The target is a YlbF family regulator from Clostridiaceae. Its site is mostly helical, mixing nonpolar patches with charged and polar side chains.

Target sequence: MIKVHEKAQELADAMKDNETVVAYREAVKKLEQDEQKKQMVKDFRDLQFAAYNDKMTKGDVSDETRKQMEDLVSVIALNTEVSAYLETEQNFTILFNDIMKVINEAIGVDIIG

Starting antibody Fv: VH: EVQLQESGPGLVKPGGSLSLSCAASGFLLEQYSLSWVRQTPERGLEWVAYIFSLIGLEYAPSTVKGRFTVSRDNAKNTLYLQMNSLTSEDTAVYYCAASRFSDGNAFLYWGQGTLVTVSS VL: DIQMTQSPASLSASVGDRVTITCRASENINDYLAWYQQKPGKSPKLLVYNADKLEEGVPSRFSGSGSGTDFSLTISSLQPEDFATYYCQHTFMPRFTFGSGTKLEIK

Modelled complex:
Amino acid sequence: MIKVHEKAQELADAMKDNETVVAYREAVKKLEQDEQKKQMVKDFRDLQFAAYNDKMTKGDVSDETRKQMEDLVSVIALNTEVSAYLETEQNFTILFNDIMKVINEAIGVDIIG
Amino acid sequence: EVQLQESGPGLVKPGGSLSLSCAASGFLLEQYSLSWVRQTPERGLEWVAYIFSLIGLEYAPSTVKGRFTVSRDNAKNTLYLQMNSLTSEDTAVYYCAASRFSDGNAFLYWGQGTLVTVSS
Amino acid sequence: DIQMTQSPASLSASVGDRVTITCRASENINDYLAWYQQKPGKSPKLLVYNADKLEEGVPSRFSGSGSGTDFSLTISSLQPEDFATYYCQHTFMPRFTFGSGTKLEIK
């Protein structure tokens, strides 16, 4: 119990200084101060959900959702802080999933899938 | 060493199909938006497929829409292009390429190119 | 789709010359414009992104400028290895378009 907790703290300390985590944390800070940019991220996430729902219910993303995402992405591309937030969030998610994969393989259980 | 490498050259008859692959090493394809670009002396460079990394949503120009399908396999770090209903106008050198927002969506990494010939 | 008009189509110059290649977008693309160099039998190589940002490892004699619709690539003192074809591309995703290219030849 104590040993597992100590190793978890060591992992957290390594992640804190990791360049992917640092970039994501800095992008979050810049976004938190601008309600318009936060709304753009929310709109993007809403369209991500719509695309996922189309795939689950229709077998593919609808032309309407593709068009809406195309239009939103051209606006997002003009906003450096929103673009940086989305990119760094994705890179953080990839890192986190890789860490979870290492843990799952080591303990011999696939808890997430 | 960052590298993208397309499958070898292909020869196919009009109306036929061909699948290209592009293997990445030295970086994770999942972190990048991915493109297929073709080139001929007459038409120059033309993108023919794009996967937007943040959502995995694919786009294609009207010239190939419905005939070309782009996909990726993150576990194999490999990009694919399925080309159907090919005509002589599809004869070109095909490149895969990678881009991201921090590079202004410019195509930073390119494969070496693979020749696709559509000829009777 | 945004059209990219590149000029000139070909250019002859001597080593040491200053050359400028231009590219015009049919719509405002802000600074989402890239320049590539391609030598025969090779894939394109990124030189400039976001109109004026030089990619790492690219010699400082290359520079890009412009915004909105009018862009240029300048080589301040042409070297023998610079003889190649140059392409502009808008990077205003998702529907990318390339210019028709400028072939730079030794005089």

Numbering runs sequentially along each chain. All structures and binding outcomes here come from computation, not measurement. Each design is compared with the parent, the best design so far.

What comes of lysine in place of light-chain Phe92 and phenylalanine in place of light-chain Pro94?

Result: The design ranks about level, so the parent stays. Phe94 adds contact with target Val73, while Lys92 gives up packing against target Ser74 and Leu78. Gain and loss may cancel.

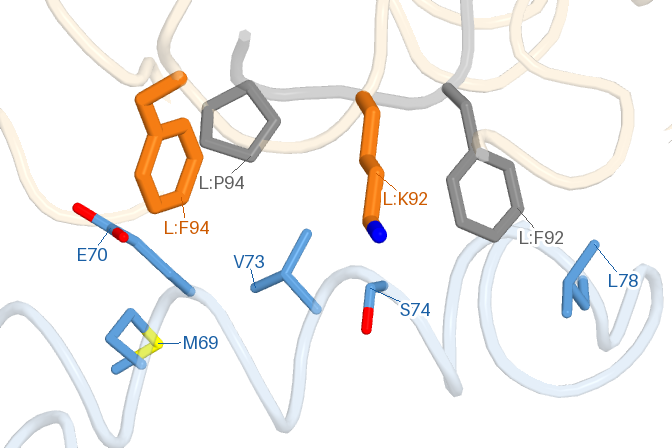
Light-chain Lys92 and Phe94 near target Val73, Ser74 and Leu78, with old side chains gray, new ones orange and target residues blue. Throughout, dashed lines are the polar contacts of just the one model drawn; the text counts only contacts that most of the models share.

What about valine in place of heavy-chain Ile55 and leucine in place of heavy-chain Phe101?

Result: The pair is predicted to boost binding and is carried forward. Val55 keeps target Phe44 and Met69 but leaves Gln48; Leu101 keeps its backbone hydrogen bond to target Glu87 but leaves Ser83. Smaller side chains may let neighbors settle, as heavy-chain Phe52 now reaches target Met69.

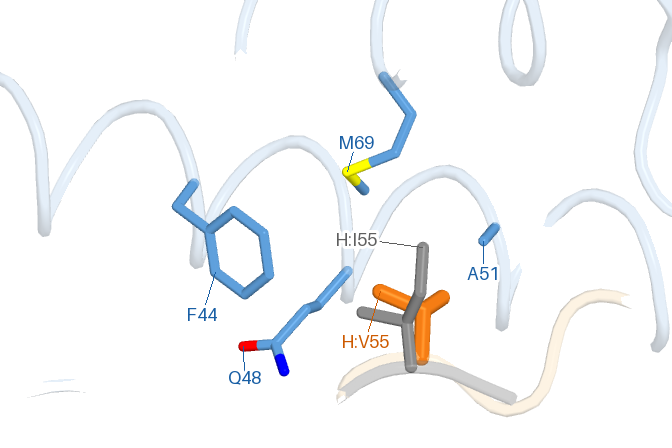
Heavy-chain Val55 near target Phe44, Gln48 and Met69.

How do aspartate in place of heavy-chain Gly56 and phenylalanine in place of light-chain Pro94 fare?

Result: This design ranks higher and becomes the parent. Asp56, like glycine, only grazes target Lys55. Where proline met just target Glu70, Phe94 also covers Met69 and Val73. Burying that nonpolar surface plausibly helps, though neither substitution is tested alone.

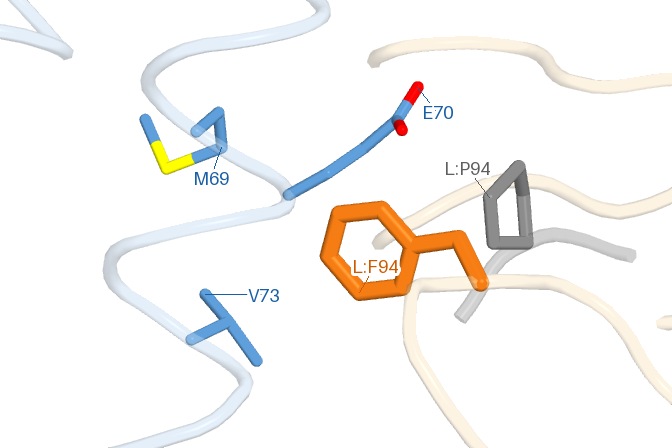
Light-chain Phe94 near target Met69, Glu70 and Val73.

What follows from aspartate in place of heavy-chain Ser53 and isoleucine in place of light-chain Arg95?

Result: Binding is far less likely, by the model. Asp53 preserves the backbone hydrogen bond to target Gln90, but Ile95 cannot replace arginine's salt bridge to target Glu70, and the antibody shifts. The lost charge pairing is a likely contributor.

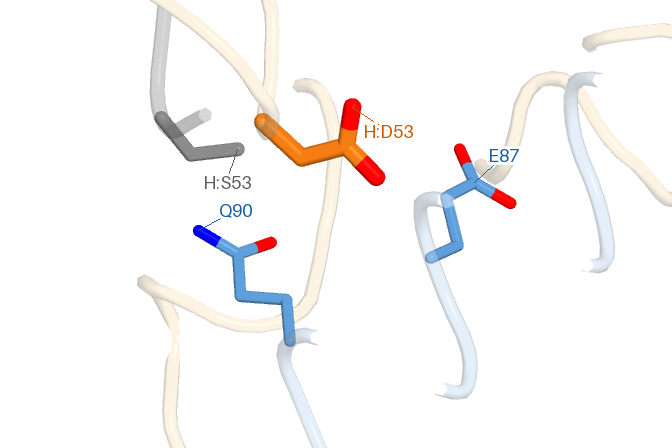
Heavy-chain Asp53 near target Glu87 and Gln90.

And isoleucine in place of heavy-chain Leu101, with asparagine in place of light-chain Phe94?

Result: The design ranks lower. Ile101 gains contact with target Ala77 and Ser83, but small, polar Asn94 surrenders the ring's packing against target Met69, Glu70 and Val73, probably the greater effect.

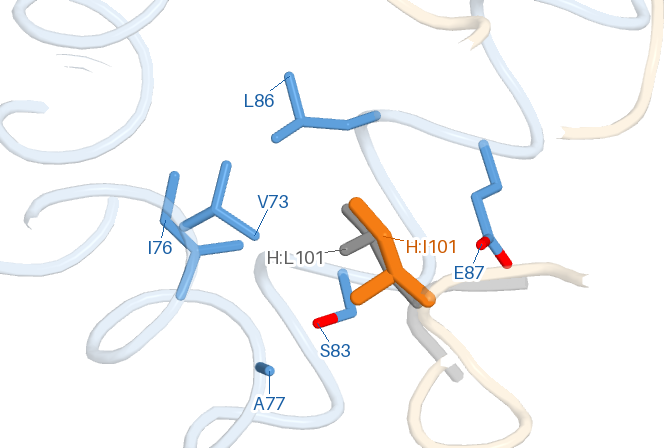
Heavy-chain Ile101 near target Ala77, Ser83 and Glu87.

What happens with alanine in place of heavy-chain Leu101 and tyrosine in place of light-chain Arg95?

Result: This is a far poorer predicted binder, with no reliable placement on the target. Removing the charge that paired with target Glu70 may again matter, as may shrinking the leucine beside target Glu87.

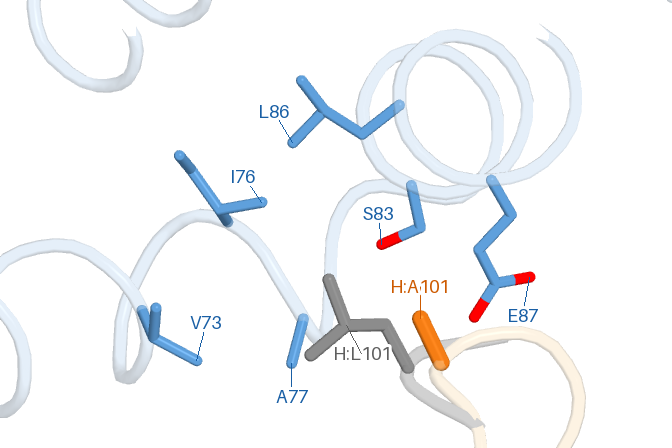
Heavy-chain Ala101 overlaid on the parent's pose, near target Ser83 and Glu87.

How about lysine in place of heavy-chain Arg100 and histidine in place of heavy-chain Ser102?

Result: Predicted binding is essentially unchanged, and neither is kept. Lys100 still lies against target Glu87, and His102 retains serine's hydrogen bonding to it while reaching target Ser83. Preserving positive charge and hydrogen-bond donors may suffice here.

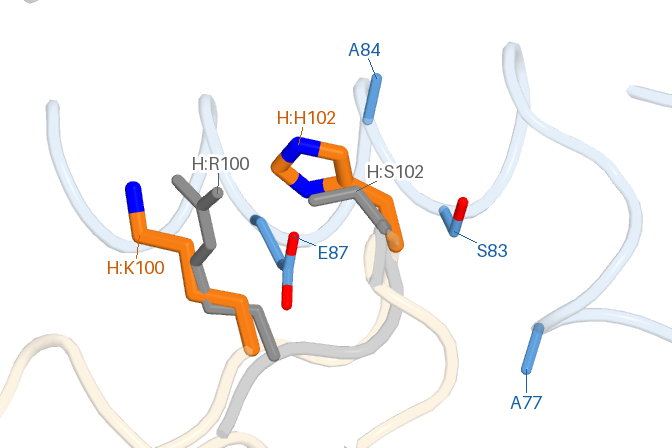
Heavy-chain Lys100 and His102 near target Ser83 and Glu87.

What do tryptophan in place of heavy-chain Phe52 and phenylalanine in place of heavy-chain Leu101 do?

Result: They are predicted to diminish binding sharply. Trp52 meets the same target Phe44, Met69 and Val73, but heavy-chain Val55 loses target Met69, and Phe101 lacks the backbone bond to target Glu87. Phe101 made that bond in the starting design, so the bulkier tryptophan may be disturbing the fit.

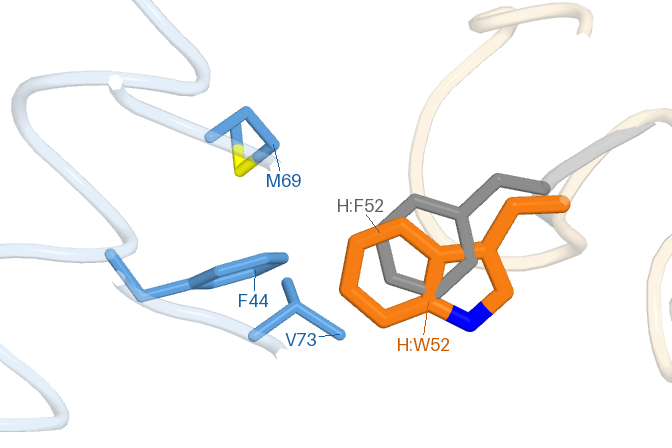
Heavy-chain Trp52 near target Phe44, Met69 and Val73.

What of threonine in place of light-chain Met93 and aspartate in place of light-chain Phe94?

Result: The design ranks far lower. Thr93 loses methionine's contacts with target Glu70 and Asp71, while Asp94 trades aromatic packing for a negative charge beside that glutamate. Repulsion and lost packing could explain why the antibody shifts.

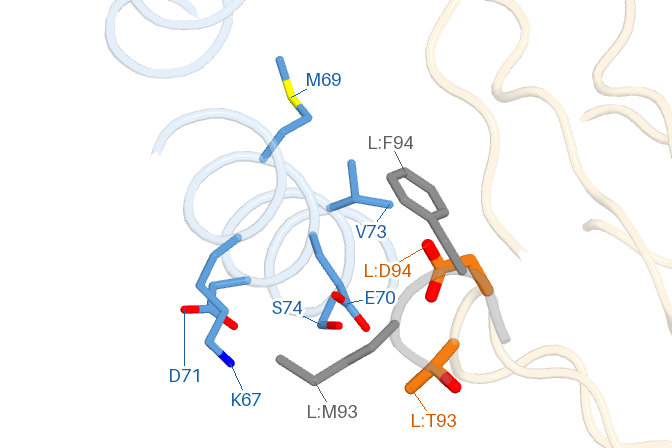
Light-chain Thr93 and Asp94 near target Glu70, Asp71 and Val73.

How does tyrosine in place of heavy-chain Phe52 fare with arginine in place of heavy-chain Ser102?

Result: By the model, this design is much less likely to bind, and its placement is uncertain. Tyrosine may bring a hydroxyl into the nonpolar patch around target Phe44, or arginine may disrupt serine's hydrogen bonding to target Glu87.

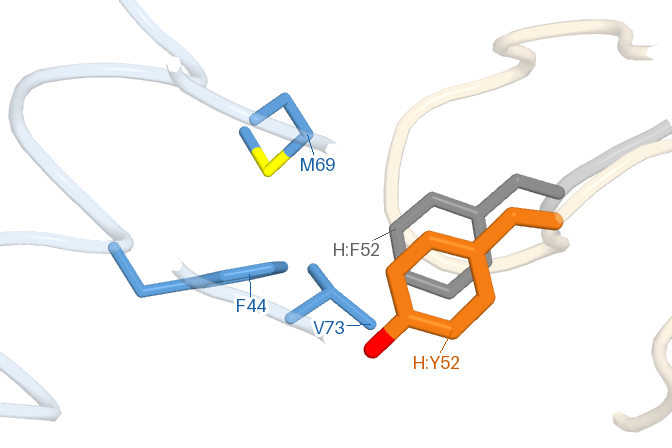
Heavy-chain Tyr52 near target Phe44, Met69 and Val73.

What about leucine in place of heavy-chain Phe52 and threonine in place of heavy-chain Ser53?

Result: A poorer predicted binder emerges. Leu52 keeps target Val73 but loses Phe44 and Met69, suggesting that spanning this patch takes a ring. Thr53 also drops the backbone bond to target Gln90.

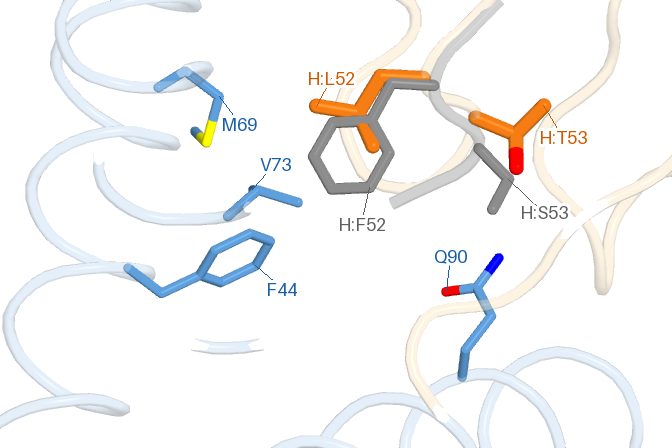
Heavy-chain Leu52 and Thr53 near target Phe44, Val73 and Gln90.

And tryptophan in place of heavy-chain Phe52, with arginine in place of heavy-chain Leu101?

Result: This ranks far lower, yielding no dependable structure. Both substitutions enlarge side chains, one facing target Phe44 and the other beside target Glu87, so crowding is possible, but no contacts confirm it.

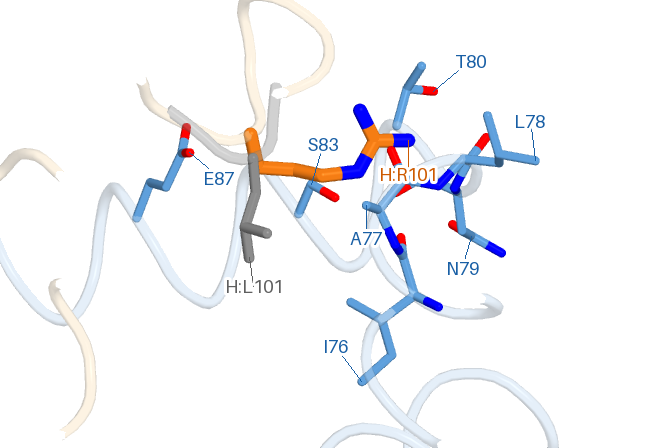
Heavy-chain Arg101 overlaid on the parent's pose, near target Ala77, Ser83 and Glu87.

What comes of isoleucine in place of heavy-chain Leu57 and threonine in place of light-chain Phe92?

Result: Predicted binding diminishes greatly, and the complex cannot be modelled with confidence. In the parent, Leu57 fits against target Val61, Arg66 and Met69, and Phe92 against target Ser74. Side chains that branch nearer the backbone may fit these surfaces poorly.

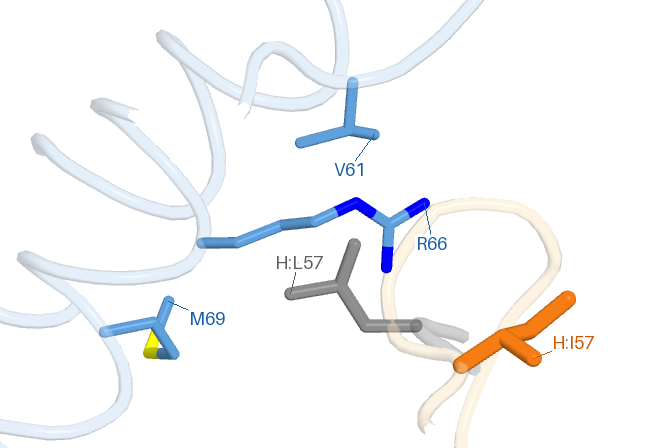
Heavy-chain Ile57 overlaid on the parent's pose, near target Val61, Arg66 and Met69.

What happens with asparagine in place of heavy-chain Tyr59 and glutamate in place of heavy-chain Arg100?

Result: The model finds binding far less likely and gives no trustworthy arrangement. Asparagine is probably too short to copy tyrosine's hydrogen bond to the target Arg66 backbone, and glutamate may repel target Glu87, where arginine rested.

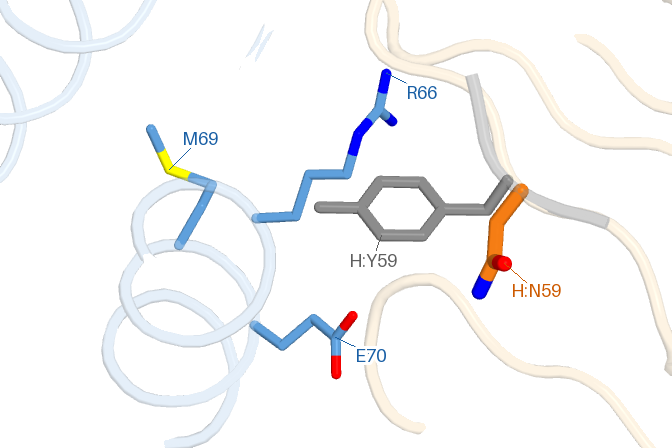
Heavy-chain Asn59 overlaid on the parent's pose, near target Arg66 and Glu70.

How do tryptophan in place of heavy-chain Leu54 and histidine in place of heavy-chain Ser102 fare?

Result: Together they rank lower. Trp54 reaches target Val73 and Ile76 but loses leucine's backbone bond to target Gln48. The antibody shifts, His102 scarcely meets target Glu87, and heavy-chain Phe52 leaves target Phe44 and Met69. Histidine was tolerated earlier, making tryptophan's bulk the likelier cause.

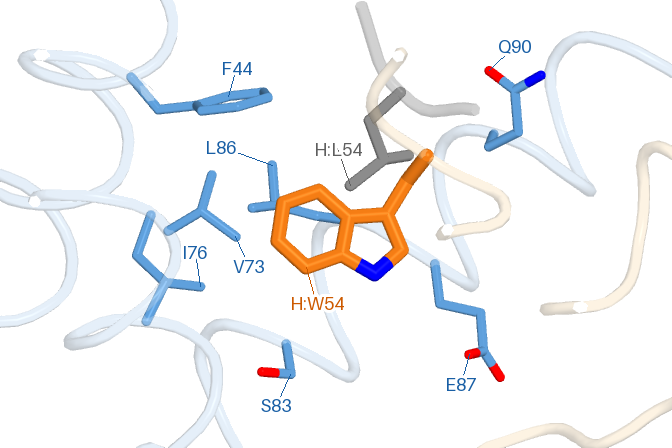
Heavy-chain Trp54 near target Phe44, Ile76 and Leu86.

What of phenylalanine in place of heavy-chain Leu29 and aspartate in place of heavy-chain Glu58?

Result: The design is a much poorer predicted binder, without a settled position. Leu29 had no stable target contact, and Glu58 bonded to target Arg66 through its backbone, so the contacts do not explain the drop.

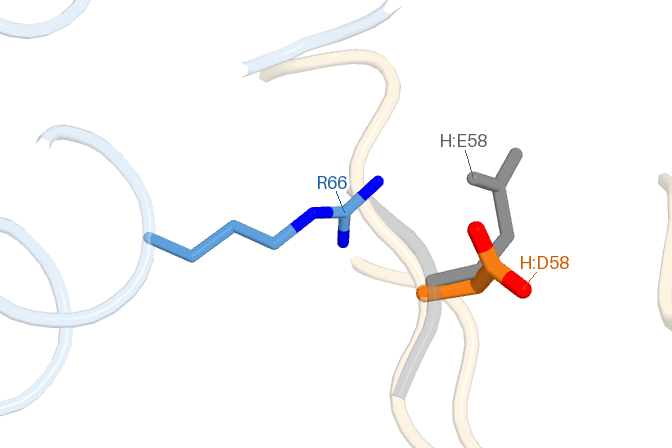
Heavy-chain Asp58 overlaid on the parent's pose, near target Arg66.

What follows from leucine in place of light-chain Tyr32 and arginine in place of light-chain Met93?

Result: The pair is predicted to boost binding greatly, and this design becomes the parent. Leu32 gives up tyrosine's hydrogen bonds to the target backbone but still covers target Ser74, Ala77 and Leu78. Where methionine only packed, Arg93 forms a salt bridge with target Asp71 and a backbone hydrogen bond to target Ser74. Light-chain Asn50 also gains a bond to the target Ala77 backbone. Matching the acidic surface probably helps, though the substitutions' contributions cannot be separated.

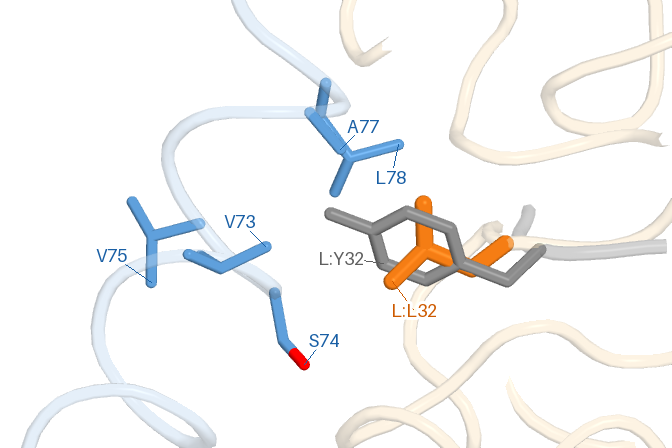
Light-chain Leu32 near target Ser74, Ala77 and Leu78.

How about methionine in place of heavy-chain Gly104 and leucine in place of heavy-chain Asn105?

Result: The design ranks lower, and the parent stays. Leu105, like asparagine, hardly touches the target. Met104 gains packing against target Ala77 and Leu78, but light-chain Asn50 loses both, suggesting that methionine displaces a useful neighbor.

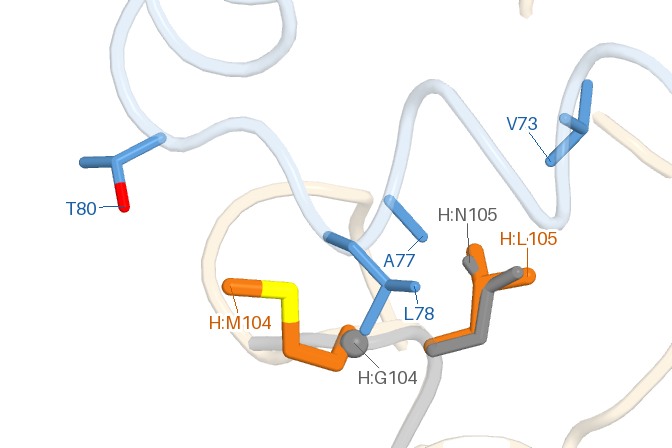
Heavy-chain Met104 and Leu105 near target Val73, Ala77 and Leu78.

The best design overall carries the new heavy-chain Val55, Asp56 and Leu101 and light-chain Leu32, Arg93 and Phe94. It ranks far higher than the start, with a confidently predicted interface.

Final sequence: VH: EVQLQESGPGLVKPGGSLSLSCAASGFLLEQYSLSWVRQTPERGLEWVAYIFSLVDLEYAPSTVKGRFTVSRDNAKNTLYLQMNSLTSEDTAVYYCAASRLSDGNAFLYWGQGTLVTVSS VL: DIQMTQSPASLSASVGDRVTITCRASENINDLLAWYQQKPGKSPKLLVYNADKLEEGVPSRFSGSGSGTDFSLTISSLQPEDFATYYCQHTFRFRFTFGSGTKLEIK

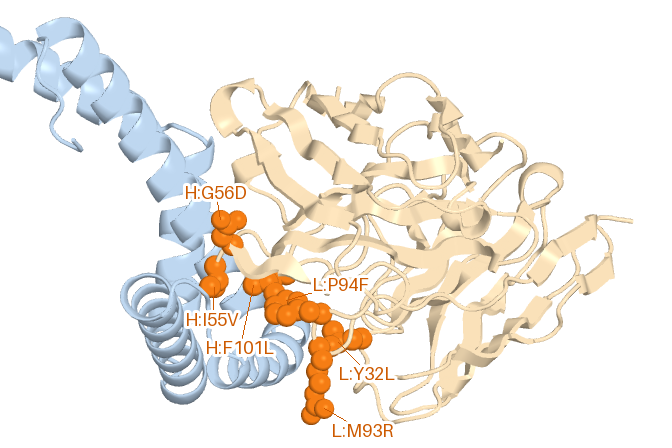
The final complex, with the target pale blue, the antibody pale orange and side chains differing from the start as orange spheres.

What does this target want from a binder?

The predictions favor closely fitted nonpolar side chains over target Phe44, Met69 and Val73: phenylalanine at heavy-chain 52 and light-chain 94, supported by heavy-chain Leu54, Val55 and Leu57. Light-chain Leu32 covers the neighboring target Ala77 and Leu78.

Around these patches, they favor positive charges and hydrogen-bond donors. Light-chain Arg95 and Arg93 pair with target Glu70 and Asp71, and heavy-chain Tyr59 bonds to the target Arg66 backbone. Heavy-chain 100 to 102 meet target Glu87 with a basic residue, a leucine bonding through its backbone, and a donor such as serine.

Since substitutions come in pairs, these preferences remain inferences. The predictions argue against acidic residues facing target Glu70 or Glu87, removing light-chain Arg95, replacing heavy-chain Phe52, and adding bulk at heavy-chain 54 or 104, where new contacts come alongside the loss of existing ones.